# Substitutions in a minibinder against a putative pterin-4-alpha-carbinolamine dehydratase

The starting design is a 94-residue helical minibinder that lays its second and third helices against a mostly helical face of its target, a putative bacterial pterin-4-alpha-carbinolamine dehydratase.

Target sequence: MTRRRLLDEHEIDELVEAHPRWRREGDRLVAVFDFADFTAAFAWMTAVALISERLDHHPDWSNSWNHVEVRLSTHSAGGVTDLDRAWVDAVEALELTPRT

Starting binder sequence: SRIERDFKEFRDFLEDFFGKNGQKQAGQMALGMLKALRVLARQEDEEFVLEAAAILKRAFRDFFKALAGQLKGPEEAIRKADEFFDNLARDLRQ

Computed backbone of the complex, before any changes:
């Protein structure tokens, strides 16, 4: 079983700097994604769901038409871990670009 | 290539099928799922793409079944989806 390592504040700062859509809120990473329409949002959510299954790590999220809000943490570790970073890196590498 | 042709043919089928059924939002969801798989197939390794395809094959089948009362010809749509996913899995393994 792979241990989940909490990121220190420097590592979180680097992650947010590399991915400006994301910010730290308490023990969680948060991002908002806006797409051109529902088809684009759902395509993105589908790809993200498939990545989440591969990593066995799933966000809390909500969707309203073209808008997706994502909240991510490793609850068992009490914060943001290297698994959360891996998830963000994989999702941000998708060639399914939000409008913003 | 055969994979690119298969994606195009299934996309064209989905557009026509949902258009004729007057199911715009359901069509957008189906096209979104297909687009997601195409993106993953271009950038991810074979093992992940095969796993993703297996998940989506089940999702398409369940999607058409859930909408069956609102669709003309849901069984043909299920057969077309099964054919696409089976062909994709075969061609990815080559």
């Amino acid at each position: 079983m792979t241990r989940r390592r909490l990121l220190d504040e420097h590592e979180i700062d680097e992650l947010v700097e590399a991915h400006p859509r994301w910010r730290r809120e308490g023990d969680r990473l948060v991002a908002v994604f806006d797409f051109a329409d529902f088809t684009a949002a759902f395509a993105w959510m589908t790809a993200v769901a498939l990545i989440s299954e591969r990593l066995d790590h799933h966000p809390d999220w909500s969707n309203s038409w073209n808008h997706v809000e994502v909240r991510l943490s490793t609850h068992s570790a009490g914060g943001v871990t290297d698994l959360d970073r891996a998830w963000v890196d994989a999702v941000e590498a998708l060639e399914l670009t939000p409008r913003t | 290539s055969r994979i690119e042709r298969d994606f195009k043919e299934f996309r064209d089928f989905l557009e026509d099928f949902f258009g004729k059924n007057g199911q715009k939002q359901a069509g957008q969801m189906a096209l979104g799922m297909l687009k997601a798989l195409r993106v993953l197939a271009r950038q991810e390794d074979e093992e992940f793409v095969l796993e993703a395809a297996a998940i989506l094959k089940r999702a398409f089948r369940d999607f058409f079944k859930a909408l069956a009362g609102q669709l003309k010809g849901p069984e043909e749509a299920i057969r077309k989806a099964d054919e696409f996913f089976d062909n994709l899995a075969r061609d990815l393994r080559q």

At one end of the site, binder Q25, Q28, M29 and M33 cover target F38, T39, F42 and T46. In the middle, binder K35 and A36 meet target A43. Farther along, binder L40, F48, A52, I55 and L56 surround target L50, while binder D45 forms a salt bridge with target R54. Binder V39 and Q43 reach the target loop carrying E95 and L96.

The structures and binding effects described here are a prediction model's plausible guesses, not measurements. Each step modifies the current lead, the best design so far, and is compared with it.

## Step 1: Q28->M + F48->E

With Q28->M + F48->E, the modelled interface deteriorates sharply. Binder Q28 originally rests on target T39, and binder F48 covers target L50, I51 and R54. The variant cannot be placed reliably. Glutamate could pair with arginine, but putting a charge beside two hydrophobic residues is probably costly. The methionine may also contribute.

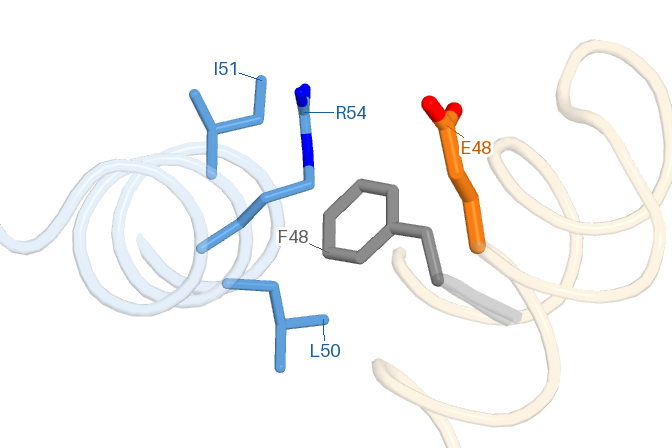
F48->E beside target L50, I51 and R54, with the old side chain gray, the new one orange and target residues blue. The close-ups each come from a single predicted structure, whose polar contacts are dashed; the text goes by what most predictions agree on, which may be fewer bonds.

## Step 2: A36->G

A36->G improves the modelled interface and becomes the current lead. The alanine in helix 2 sits against target A43, T46 and A47, whereas glycine only grazes the two alanines. Contacts appear elsewhere: binder Q28 with target F38, binder L40 with target A47, and binder L56 with target T46. Glycine usually destabilizes a helix, but removing a methyl group here may let the two proteins settle together more snugly.

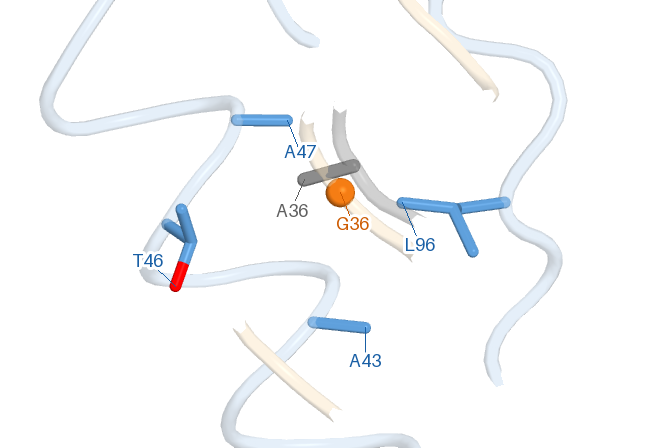
A36->G with target A43, T46, A47 and L96.

## Step 3: F48->Q

F48->Q makes the binder much less likely to bind, by the model. Helix 3 loses the ring lying across target L50, I51 and R54, and no dependable binding arrangement emerges. This substitution is made alone and adds no charge, so the likely problem is the loss of a broad nonpolar surface, which suits both the aliphatic residues and the arginine's hydrocarbon stem.

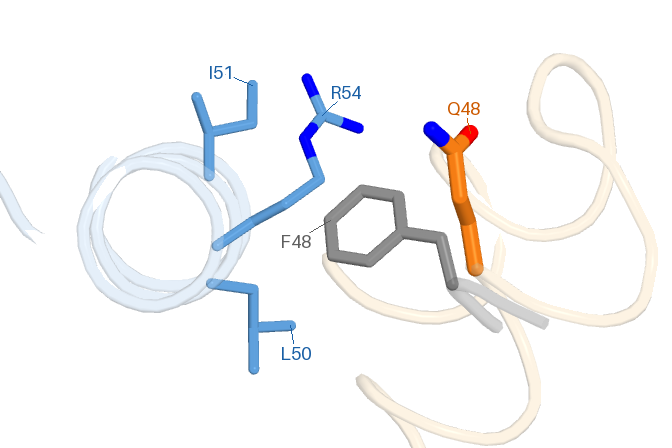
F48->Q with target L50, I51 and R54.

## Step 4: L31->E + V39->F

The pair L31->E + V39->F leaves the modelled interface far worse. In the current lead, binder L31 brushes target T39 and binder V39 rests against target L96. The variant's position is uncertain. A phenyl ring may crowd the target loop, or glutamate may be unwelcome at the interface's edge; the two effects cannot be separated.

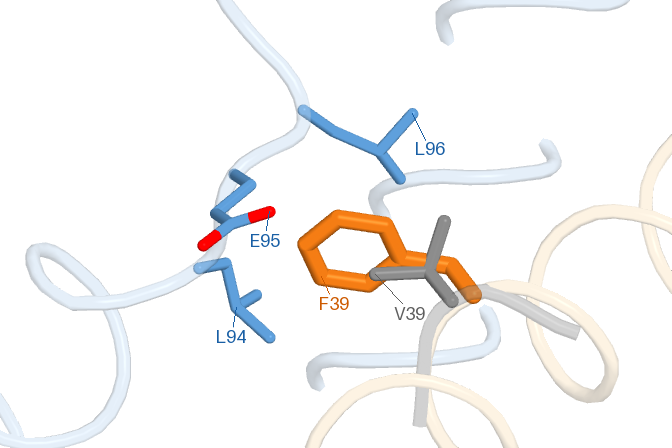
V39->F with target L94, E95 and L96.

## Step 5: Q43->K

After Q43->K, the design is far less likely to bind, by the model. The binder's glutamine contacts target L94 and hydrogen-bonds to the backbone of target E95. Lysine instead lies against E95 and forms a salt bridge with it, while distant binder Q28 loses target F38. A new charge pair is not automatically a gain: the backbone bond may fix the binder's position better than an exposed, flexible salt bridge.

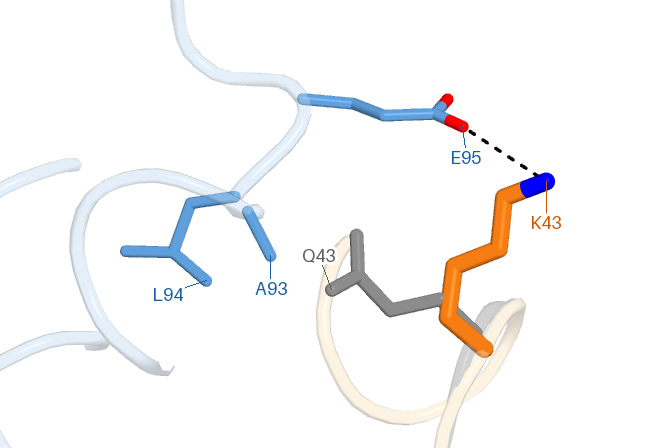
Q43->K with target A93, L94 and E95.

## Step 6: Q25->I

The modelled interface deteriorates greatly with Q25->I. In the current lead, this helix 2 glutamine makes only glancing contact with target F38, and isoleucine keeps no consistent contact with the target. A hydrophobic residue near a phenylalanine therefore need not engage it. So small a contact change does not explain so large an effect.

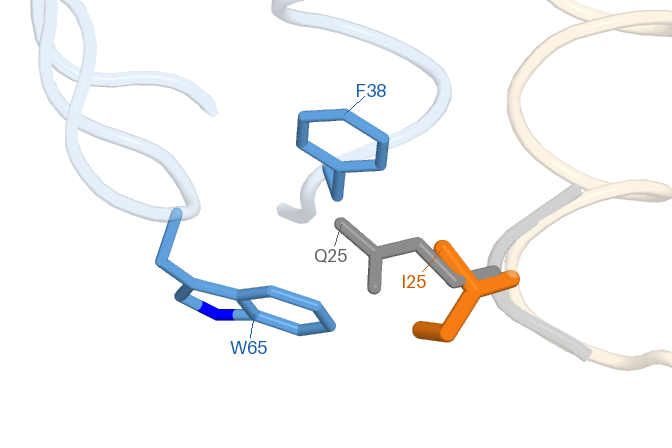
Q25->I with target F38 and W65.

## Step 7: F48->M + A52->K

Combining F48->M + A52->K makes binding much less likely, by the model. Both helix 3 residues originally touch target L50, and the variant has no trustworthy placement. Methionine is nonpolar but lacks the flat ring, while lysine brings length and charge to a spot occupied by a methyl group. Either could disrupt the cluster around L50.

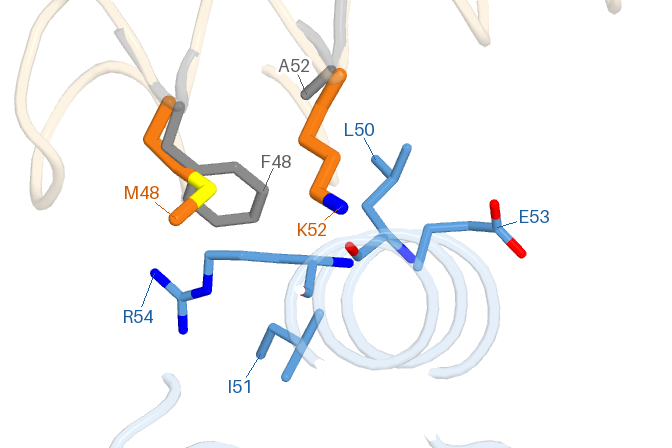
F48->M + A52->K laid onto the earlier design's pose, with target L50, I51, E53 and R54.

## Step 8: M33->I + V39->L

M33->I + V39->L causes a large deterioration in the modelled interface. Binder M33 lies against target F42 and T46, and binder V39 against target L96; afterwards, the model cannot settle how the proteins meet. Both substitutions preserve hydrophobic character, which points to shape. Branched isoleucine may not follow methionine's path, or leucine may overfill valine's space.

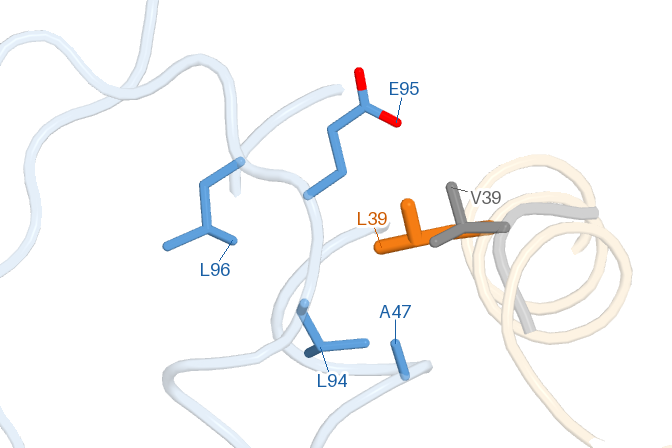
V39->L with target A47, L94, E95 and L96.

## Step 9: Q28->F + A52->M

By the model, Q28->F + A52->M is much less likely to bind. Each new side chain keeps its predecessor's partner, target F38 for binder position 28 and target L50 for position 52. However, binder F48 loses its contact with L50. The longer methionine plausibly displaces the neighbouring ring, although an effect of the new phenylalanine cannot be excluded.

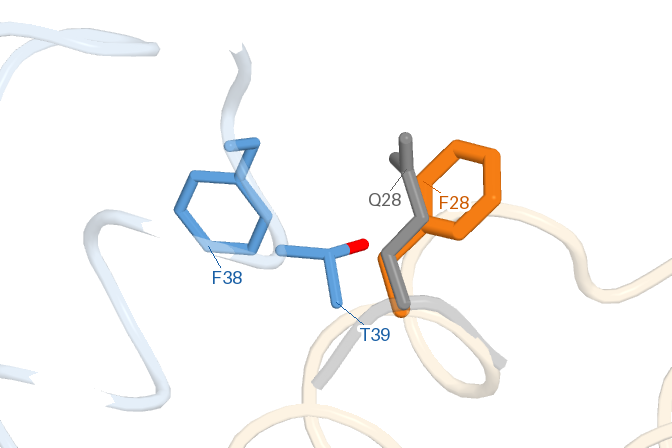
Q28->F with target F38 and T39.

## Step 10: Q28->E

With Q28->E alone, the modelled interface deteriorates severely. The binder's glutamine lies against target F38, but glutamate only skims F38 and T39. The two side chains are nearly the same size, so charge is the likely cause: a carboxylate is harder to strip of water and is a poor partner for an aromatic face.

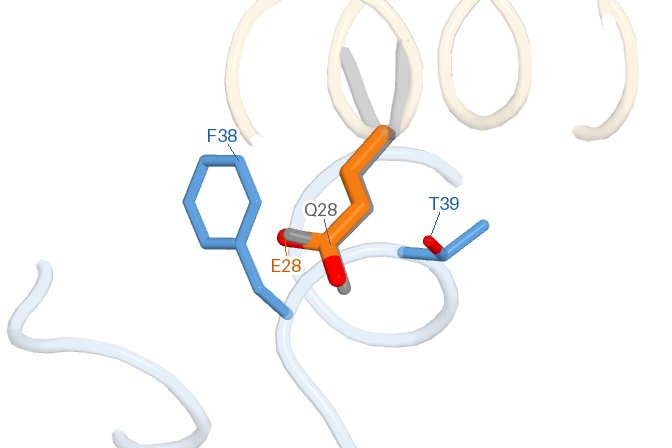
Q28->E with target F38 and T39.

## Step 11: Q25->E + Q43->T

Binding becomes far less likely, by the model, with Q25->E + Q43->T. These glutamines occupy opposite ends of helix 2, with Q25 grazing target F38 and Q43 bonding to the target E95 backbone. No reliable complex is predicted. Threonine may be too short to reach the loop, and glutamate puts charge near F38. Both positions have already proved sensitive individually.

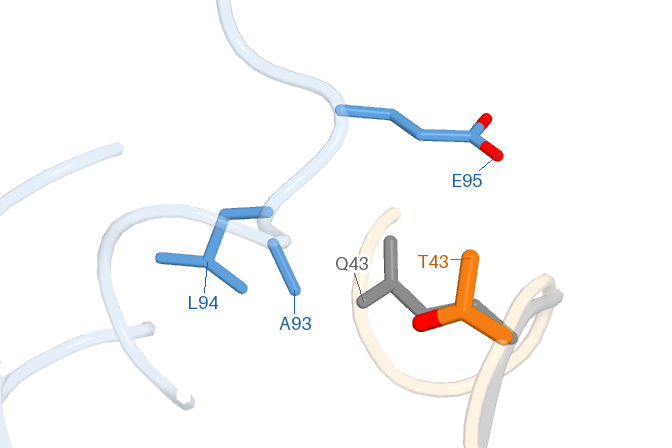
Q43->T with target A93, L94 and E95.

## Step 12: G32->L + F48->V

Under G32->L + F48->V, the modelled interface becomes much poorer. Binder G32 lightly touches target T39, F42, A43 and T46, suggesting little room for leucine. Valine, meanwhile, offers much less surface than phenylalanine for covering target L50, I51 and R54. The variant's placement is unresolved, so crowding and lost coverage both remain possible explanations.

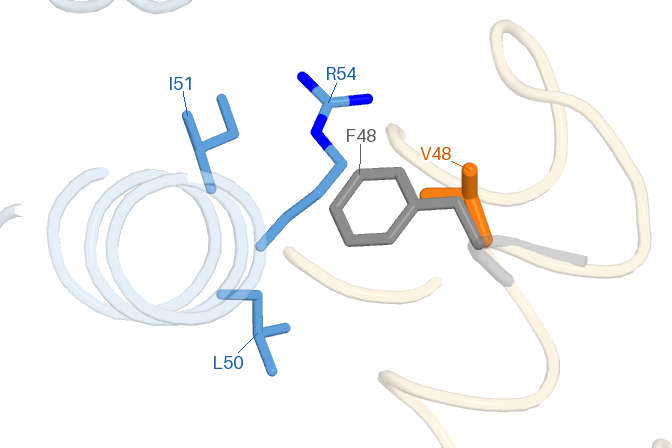
F48->V laid onto the earlier design's pose, with target L50, I51 and R54.

## Step 13: F48->Q + L56->M

F48->Q + L56->M is far less likely to bind than the current lead, by the model. Binder F48 and L56 share target L50, with L56 also reaching target T46. The variant again lacks a credible docking position. Since F48->Q does comparable damage alone, we learn only that the methionine does not rescue it.

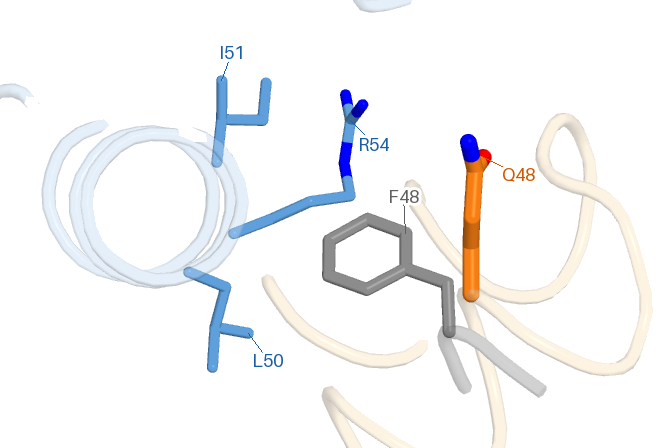
F48->Q with target L50, I51 and R54.

## Step 14: L40->A + L56->M

The modelled interface suffers a steep decline with L40->A + L56->M. Binder L40 spans target A47 and L50 from helix 2, while binder L56 spans target T46 and L50 from helix 3. The model cannot position the variant with any assurance. Alanine probably leaves a gap beside L50, though the more flexible methionine may share responsibility.

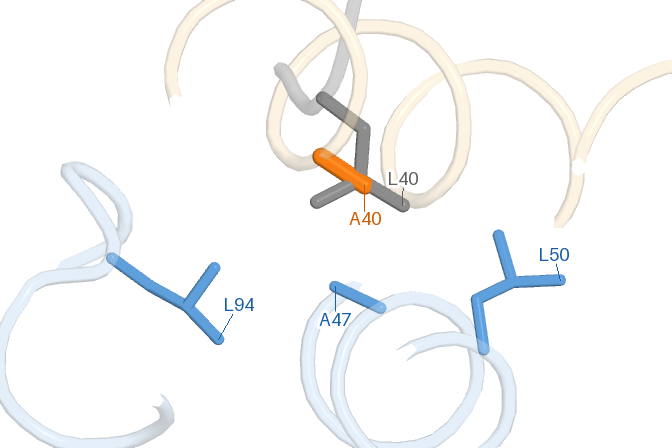
L40->A with target A47, L50 and L94.

## Step 15: G36->I + A52->I

Introducing G36->I + A52->I makes the design much less likely to bind, by the model. Binder G36 sits close to target A43 and A47, and binder A52 touches target L50. With both enlarged, no convincing arrangement remains. Glycine already outperforms alanine at position 36, so isoleucine plausibly props the helices apart, but position 52 could be crowded too.

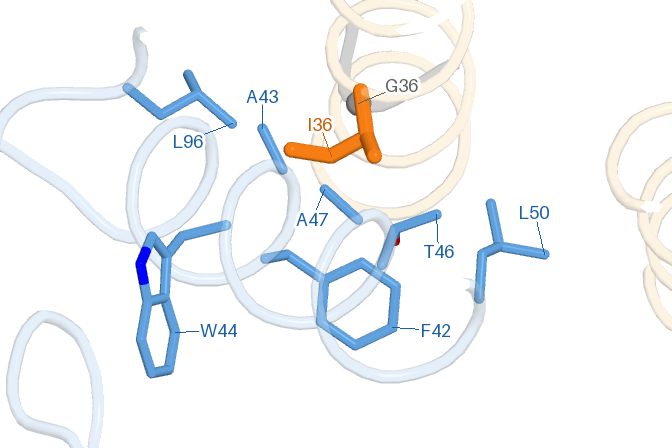
G36->I laid onto the earlier design's pose, with target F42, A43, W44, T46, A47, L50 and L96.

## Step 16: F17->L + G22->K

With F17->L + G22->K, the modelled interface improves, and this variant becomes the current lead, retaining G36. Binder position 17 is in helix 1 and position 22 is in the following loop. Neither makes sustained contact with the target before or after, so contacts do not explain the gain. The pair might alter the binder's internal packing or loop shape.

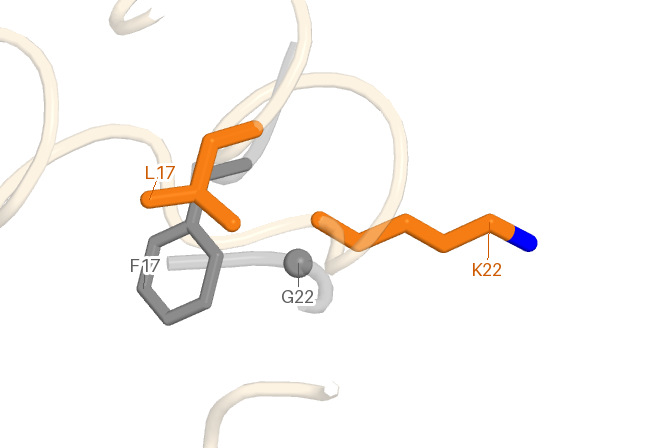
F17->L + G22->K, with no target residue close enough to be drawn.

## Step 17: E15->K + K35->Y

E15->K + K35->Y makes the binder more likely to bind, by the model, and both substitutions are carried forward. Binder position 15, in helix 1, has no regular target contact with either residue. At binder position 35, lysine's contact with target A43 gives way to tyrosine's with target T39. The ring may cover this uncharged edge better, but its contribution cannot be separated from the charge reversal at position 15.

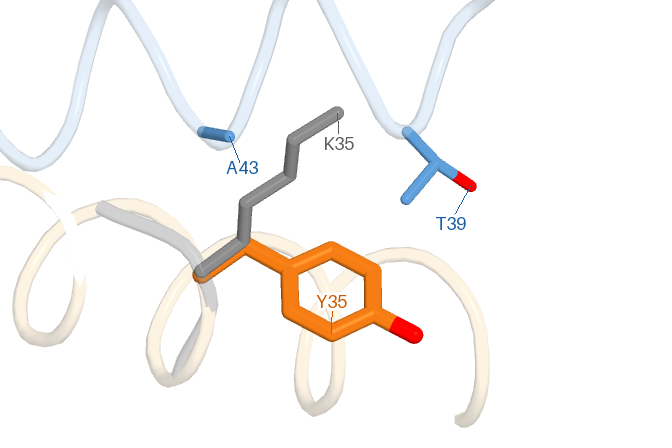
K35->Y with target T39 and A43.

## The resulting design

The best design overall carries E15->K + F17->L + G22->K + K35->Y + A36->G.

Final binder sequence: SRIERDFKEFRDFLKDLFGKNKQKQAGQMALGMLYGLRVLARQEDEEFVLEAAAILKRAFRDFFKALAGQLKGPEEAIRKADEFFDNLARDLRQ

Its modelled interface is greatly improved over the start and is predicted with confidence. Binder Q43 now hydrogen-bonds to the backbones of both target A93 and E95, and binder I55 touches target E53 as well as L50. The salt bridge to target R54 comes from binder E44 rather than D45.

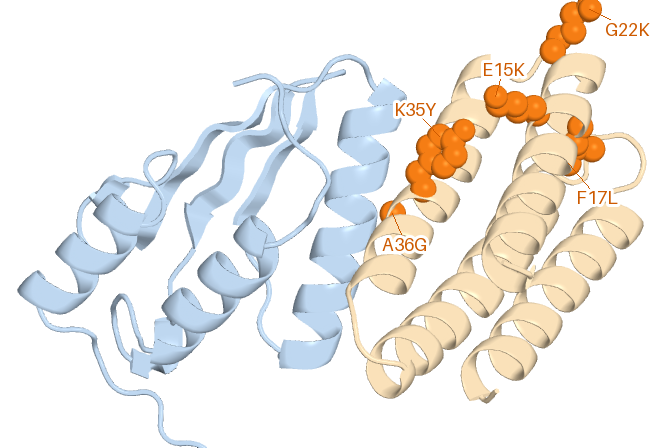
The whole final complex, with the target pale blue, the binder pale orange and side chains that differ from the start as orange spheres.

## What this target wants from a binder

The predictions favor a closely fitted nonpolar cluster around target L50: phenylalanine at binder position 48, leucines at 40 and 56, isoleucine at 55 and a small alanine at 52. Every variant replacing F48 fares much worse, though only glutamine is tested alone.

Along binder helix 2, they favor glycine at 36 and probably at 32, leaving room for the target helix. Methionines at 29 and 33 cover target F38, F42 and T46, glutamine is preferred at 25 and 28, and tyrosine at 35 appears compatible with target T39. At the target loop, the favored combination is a compact valine at binder position 39 against L96 and a glutamine at 43 that can bond to the backbone. An acidic binder residue beside target R54 completes the modelled interface.

The predictions argue against negative charge at binder position 28, trading the backbone bond at 43 for a salt bridge, and assuming that one hydrophobic residue can stand in for another. Extra bulk at binder positions 32, 36, 39 and 52 also looks risky, although outside position 36 that evidence comes entirely from paired substitutions.